User: An aspartate sits in a loop of my target, a MIP18 family-like domain-containing protein from Actinomycetes, facing a 76-residue minibinder.

Target: MTASTADVLEALQEVIDPDLGVNVVDLGFVCDIDLAATPAVLTMTLTSPACPLTGVMEDQMGTALAGVLPEYEVRWVFRPAWTPARITPDGRDQLAAIGFTL

Starting binder: SYEVERSYRELENFMPSRFEIFLLIALDMGEEQAKKFMRRMIRLQMARMGILSEELVEEYMRLFVIVWREYKRLNQ

A model of the two together, with the target as the first chain:
Amino acid sequence: MTASTADVLEALQEVIDPDLGVNVVDLGFVCDIDLAATPAVLTMTLTSPACPLTGVMEDQMGTALAGVLPEYEVRWVFRPAWTPARITPDGRDQLAAIGFTL
Amino acid sequence: SYEVERSYRELENFMPSRFEIFLLIALDMGEEQAKKFMRRMIRLQMARMGILSEELVEEYMRLFVIVWREYKRLNQ
């Protein structure tokens, strides 16, 4: 059984934005998971291509996905740009729990 | 709004590629929560740079408030 999209999303909940302390799935950074591609392509979004923390998050993705998706490519896109509307209710709850009510 | 644009640019230069995300998040907050949030982000960035200066924290906070208040006003 190869990994499903749900399996990949669950694993990606282990990947944390080091400034915000919330996982990339709940922050709405995950745009698309293309398991039909060879290698699989994970499309991520941010507001700017020069983000210095993409490497940190990519390192965490490698650890989190090691037992789930052994080969993949990360593609960062900036259109459409990320907006706070992409933050999930769980992400908003996590931010509120550390004192940042949206 | 030359002052707002200059303040935005200085904050973006200080937090390359991160200030815009932080500002967008902070615009969904009230002012006191937005200030608490941004102060934490500024301190995290300073720690990454090895800088320990409360004077710089307060200066970047002054720039942030200028930008935040203008953007909040425009979104009403």

What surrounds that aspartate?

Model: The target's Asp19 forms salt bridges with binder Arg18 and Arg48, while target Leu20, Trp82 and Phe100 meet the binder's second and third helices. All structures and binding effects here are computed predictions, not measurements. Each step is compared with the parent, the best design so far.

User: Is binding worse or better with F37L?

Model: Worse, as predicted. Binder Phe37, in the third helix, rests against target Leu20 and Phe100. The smaller leucine reaches only Phe100, and binder Asp28 also loses its contacts.

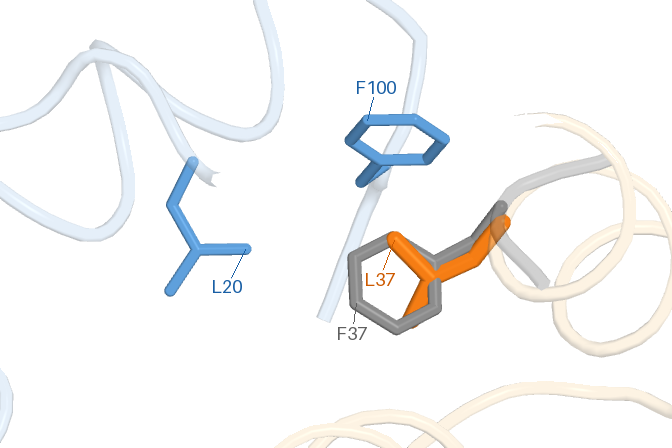
F37L, with the old side chain gray, the new one orange, and target Leu20 and Phe100 blue. Here and below, any dashes link polar atoms that lie close in one sampled model; the text goes by what most predictions agree on, which may be fewer bonds.

User: Which binds more tightly, I21L or the parent?

Model: Neither; they look equivalent in the model, so the parent stays. This second-helix position keeps target Thr47 and Trp82 and adds Phe29, without evident benefit.

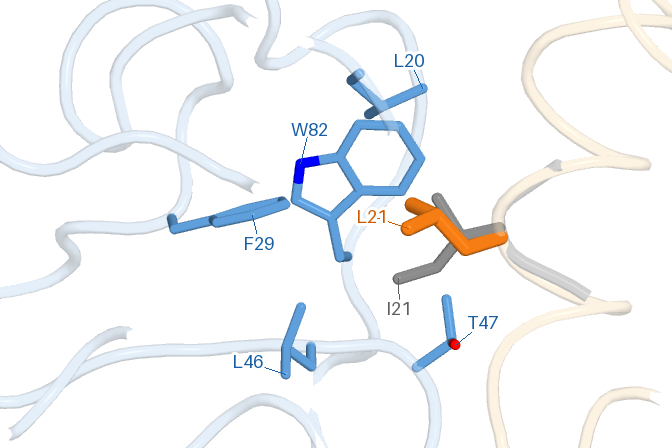
I21L beside target Phe29, Thr47 and Trp82.

User: Suppose F37W is introduced. Is binding predicted to drop?

Model: Yes, it is. Tryptophan keeps target Leu20 but trades Phe100 for Gly99, and binder Met29 loses Phe100 too. The larger ring probably disturbs the surrounding packing.

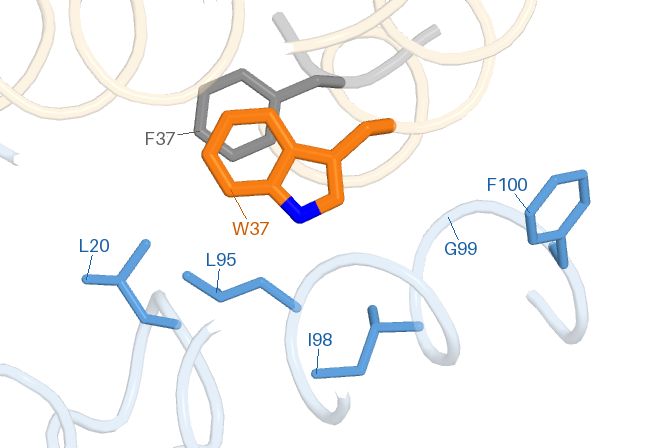
F37W among target Leu20, Gly99 and Phe100.

User: Does D28F/K36H make binding worse or better?

Model: Worse, by prediction. In the second helix, phenylalanine gives up the aspartate's salt bridge to target Arg92, keeps Leu102 and adds Pro84. Histidine, like the lysine before it, touches target Phe100. Neither replacement can be blamed alone.

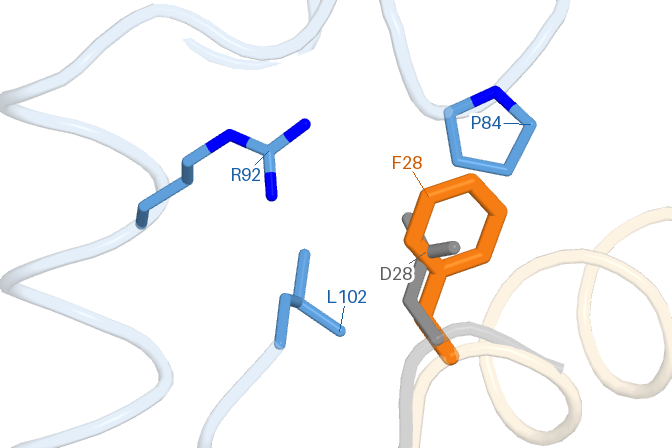
D28F near target Pro84, Arg92 and Leu102.

User: Compare P16V/M41K with the parent: which binds more tightly?

Model: The parent, by a wide predicted margin. Binder Pro16 grazes target Ala50 and Pro52, and binder Met41 lies against target Asp19. The variant cannot be placed reliably, so there are no new contacts to explain the loss.

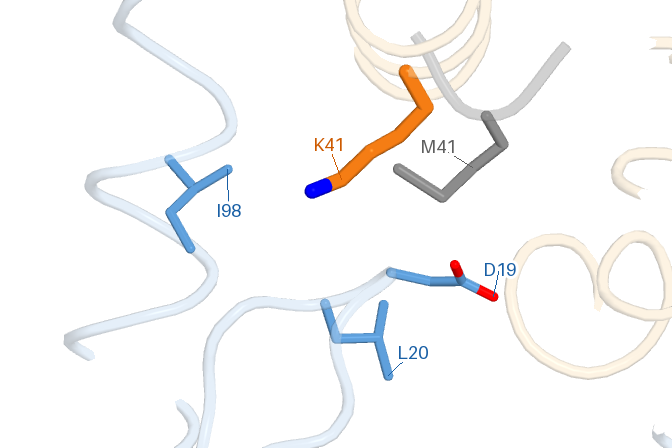
M41K with target Asp19, Leu20 and Ile98.

User: With L44K/V57L, is binding expected to fall?

Model: No, it is expected to stay level, and neither is kept. Lysine touches target Asp19 as leucine does, forming no salt bridge. Binder position 57, in the fourth helix, has no lasting target contact either way.

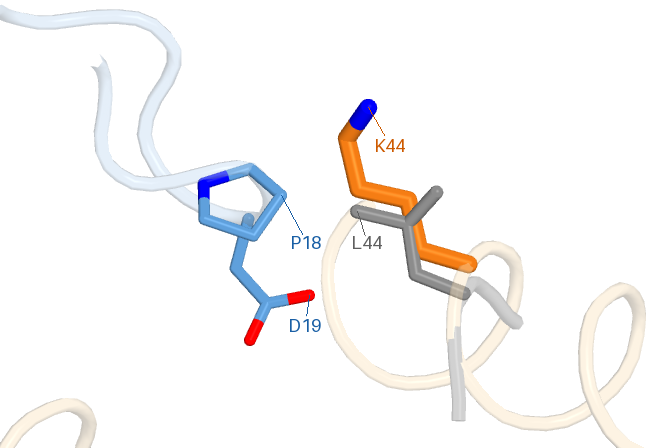
L44K beside target Pro18 and Asp19.

User: Is P16V alone worse or better?

Model: Predicted binding is worse, though less so than with M41K alongside. Valine finds no stable partner, and neighboring binder Ser17 loses its hydrogen bonds to target Ser48, Ala50 and Cys51. Proline's rigid ring may shape this binder loop.

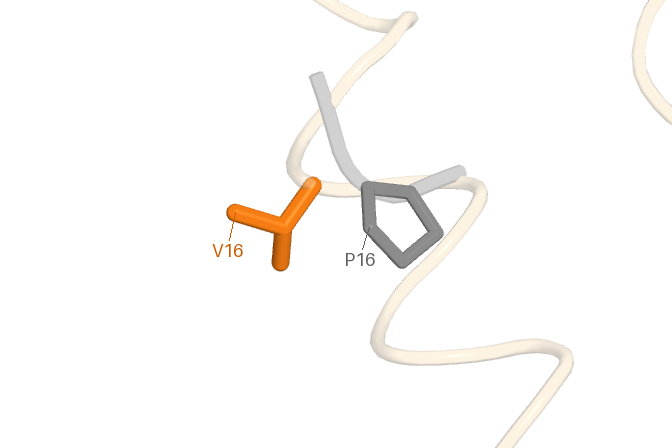
P16V, with no target residue close enough to draw.

User: Which holds the target more tightly, D28E or the parent?

Model: D28E is predicted to, and it becomes the parent. Glutamate keeps target Leu102 and reaches Pro84, while the Arg92 salt bridge disappears. Extra reach may help, but phenylalanine touches the same pair in the weaker D28F/K36H, so those contacts guarantee nothing.

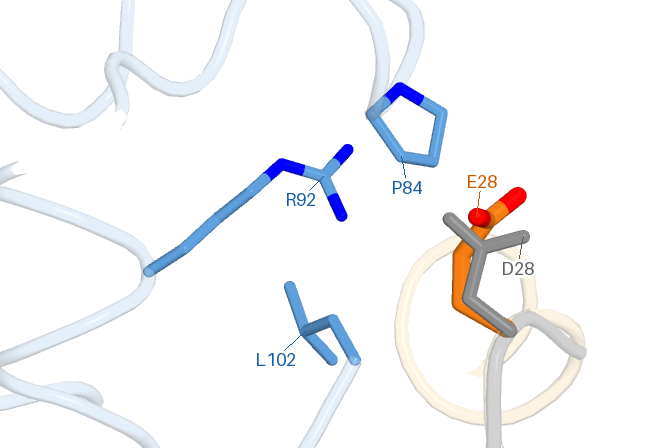
D28E near target Pro84, Arg92 and Leu102.

User: Assume Q33N is added. Does predicted binding drop?

Model: No, it holds steady, and the parent stays. The shorter asparagine loses binder Gln33's hydrogen bond to the backbone of target Gly99, which suggests that bond is dispensable.

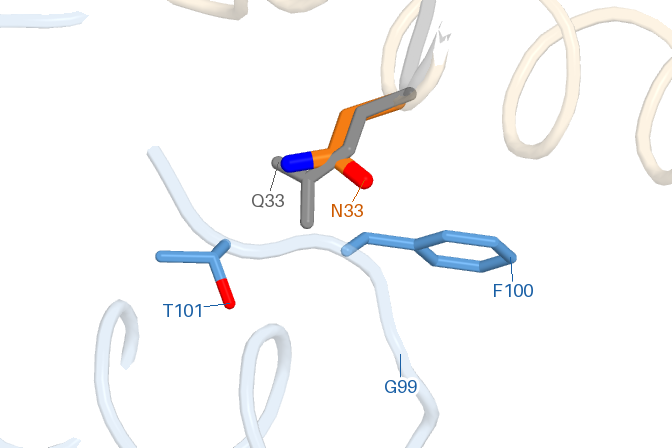
Q33N beside target Gly99, Phe100 and Thr101.

User: Is binding worse or better with F37V?

Model: Far worse, in the prediction. Valine keeps target Phe100 but misses Leu20, and binder Glu28 and Met29 both lose target Leu102. Of the side chains tried here, only phenylalanine spans Leu20 and Phe100, which probably explains its advantage.

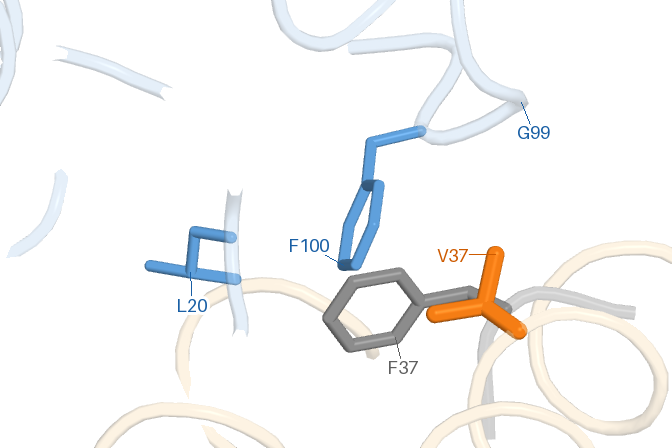
F37V with target Leu20, Gly99 and Phe100.

User: Between S17G and the parent, which binds more tightly?

Model: S17G, according to the model, so it is carried forward. Serine bonds to the backbone of target Ala50 and touches Cys51, whereas glycine only brushes them, but binder Arg18 gains target Pro52. Removing the side chain may let the loop settle better.

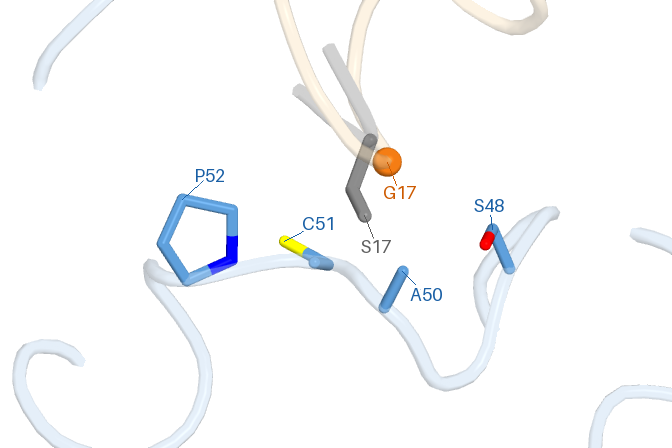
S17G beside target Ser48, Ala50, Cys51 and Pro52.

User: Would E20F/M29R be predicted to lower binding?

Model: Yes, it would. Binder position 20 touches target Thr47 either way. At loop position 29, methionine's packing against target Phe100 and Leu102 gives way to arginine's hydrogen bonds with the Leu95 and Ile98 backbone. Binder Phe37 and Arg40 lose Phe100 as well. Lost nonpolar packing is a plausible cause, though neither replacement is isolated.

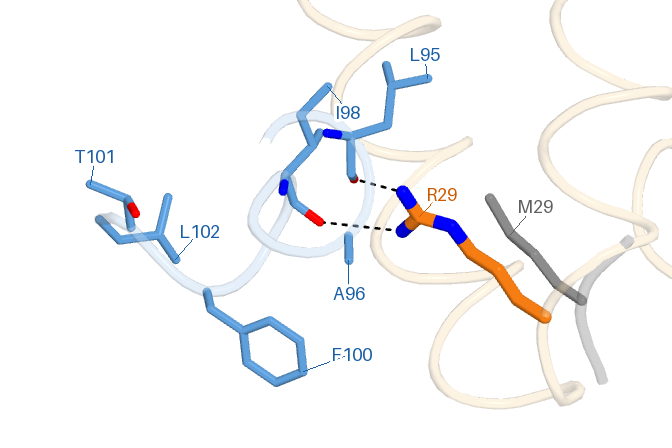
M29R among target Leu95, Ile98, Phe100 and Leu102.

User: Does R18K/F22R leave binding worse or better?

Model: Far worse, as modelled. Binder Arg18 pairs with both target Asp17 and Asp19, but lysine pairs only with Asp19. At binder position 22, arginine bridges both aspartates but gives up phenylalanine's packing against target Leu20. Positive charge alone apparently does not satisfy this acidic loop.

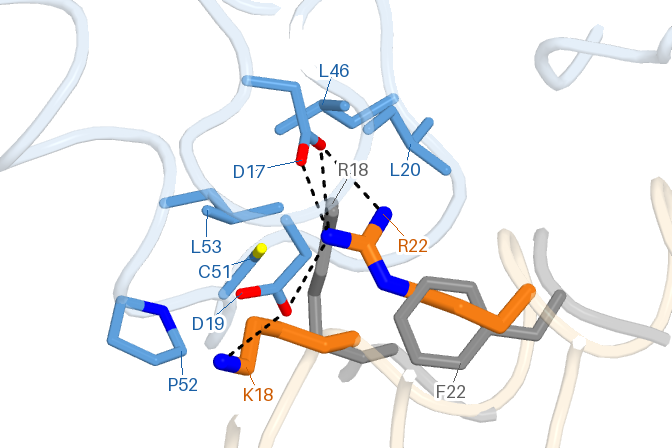
R18K/F22R facing target Asp17, Asp19, Leu20 and Leu53.

User: Which is the tighter binder, P16Y/R18V or the parent?

Model: The parent is predicted to be much tighter. The variant has no trustworthy placement. Valine cannot make binder Arg18's salt bridges, a likely cost, but losing the proline may contribute too.

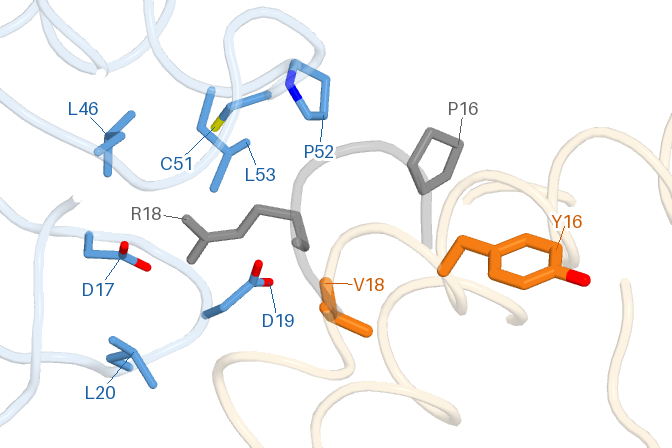
P16Y/R18V laid onto the earlier design's pose, near target Asp17, Asp19 and Pro52.

User: If E20S/I25T goes in, is binding expected to weaken?

Model: Yes, a drop is expected. Serine forms a hydrogen bond with target Thr47, where glutamate simply packs. Binder Ile25 lies against target Leu20 and Trp82, whereas threonine loses the first and only skims the second. A small polar residue may suit this greasy patch poorly, though the two effects are not separated.

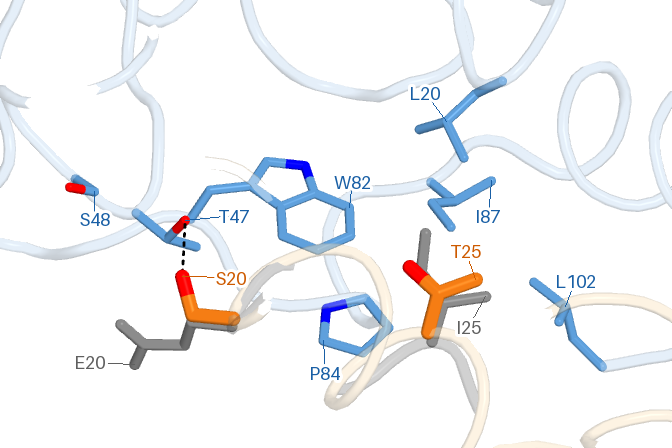
E20S/I25T with target Leu20, Thr47 and Trp82.

User: Is binding worse or better with P16I/G17L?

Model: Much worse, by prediction. Isoleucine loses proline's light contacts, while leucine presses against target Ala50 and Pro52, where glycine leaves room. Despite new contacts elsewhere, the bulkier pair probably distorts the binder loop.

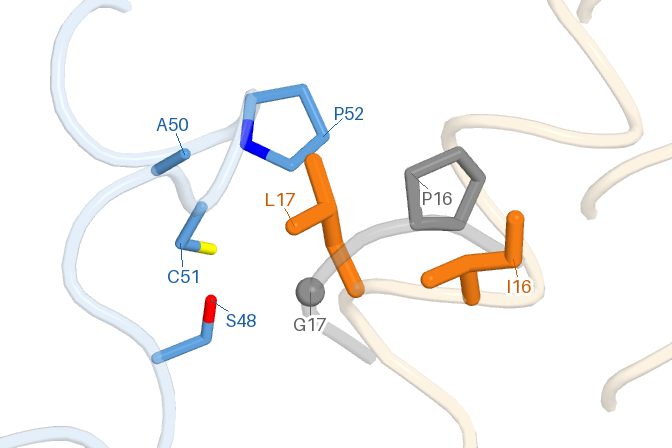
P16I/G17L near target Ser48, Ala50, Cys51 and Pro52.

User: Compare F22H/K36R with the parent: which binds more tightly?

Model: The variant does in the prediction, and it becomes the parent. Histidine loses phenylalanine's contact with target Leu20 but stays against Asp19 and adds a hydrogen bond to it. Arginine bonds to the backbone of target Gly99, where lysine merely grazes Phe100. Either replacement, or both, could supply the gain.

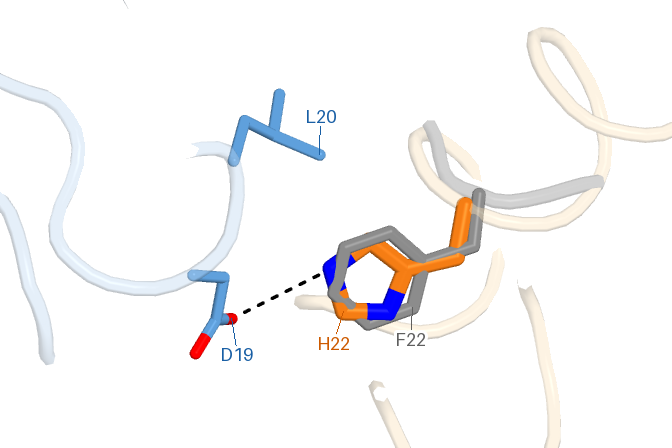
F22H beside target Asp19 and Leu20.

User: Assume I25V is introduced. Is binding predicted to drop?

Model: No, it is predicted to stay level, so isoleucine remains. Valine loses target Leu20 but still sits against Trp82, suggesting that a smaller nonpolar side chain suffices.

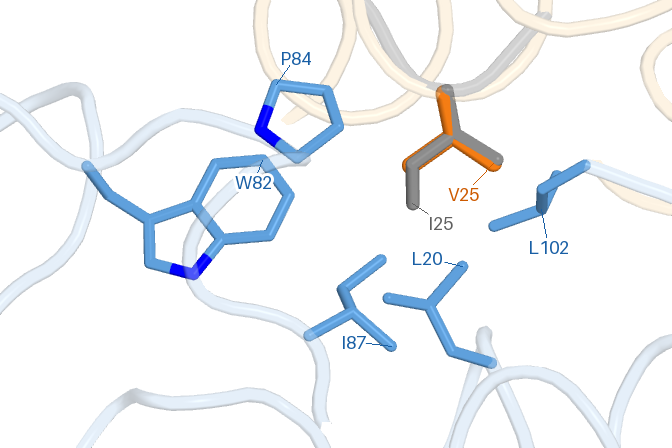
I25V with target Leu20, Trp82 and Pro84.

User: Which design is best overall?

Model: The one carrying S17G/F22H/D28E/K36R, predicted to bind far better than the start: SYEVERSYRELENFMPGRFEIHLLIALEMGEEQAKRFMRRMIRLQMARMGILSEELVEEYMRLFVIVWREYKRLNQ

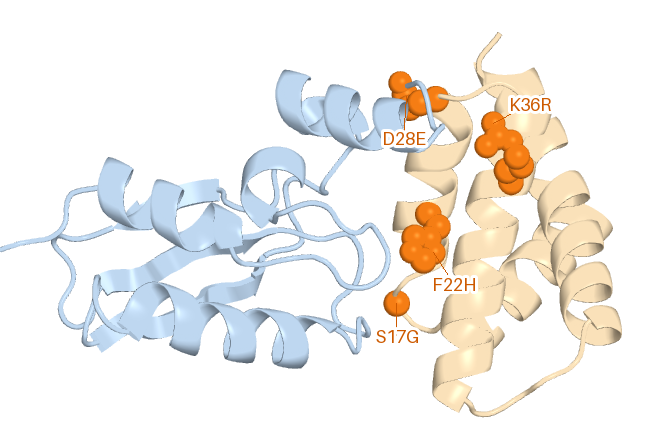
The final complex, with the target pale blue, the binder pale orange and side chains that differ from the start as orange spheres.

User: What does this target want from a binder?

Model: At the target's Asp17 and Asp19, the predictions favor binder Arg18 reaching both, with Arg48 also pairing with Asp19. They favor binder His22 and Arg36 as a pair, hydrogen bonding to target Asp19 and Gly99 respectively.

On the nonpolar surface, they favor binder Phe37 spanning target Leu20 and Phe100, isoleucine or valine at binder position 25 against target Trp82, and binder Glu28 and probably Met29 beside target Leu102. The binder loop does best with Pro16 followed by Gly17.

They disfavor resizing binder Phe37, replacing Pro16, crowding that loop, and combinations that trade packing at binder positions 22 or 29 for arginine's charge.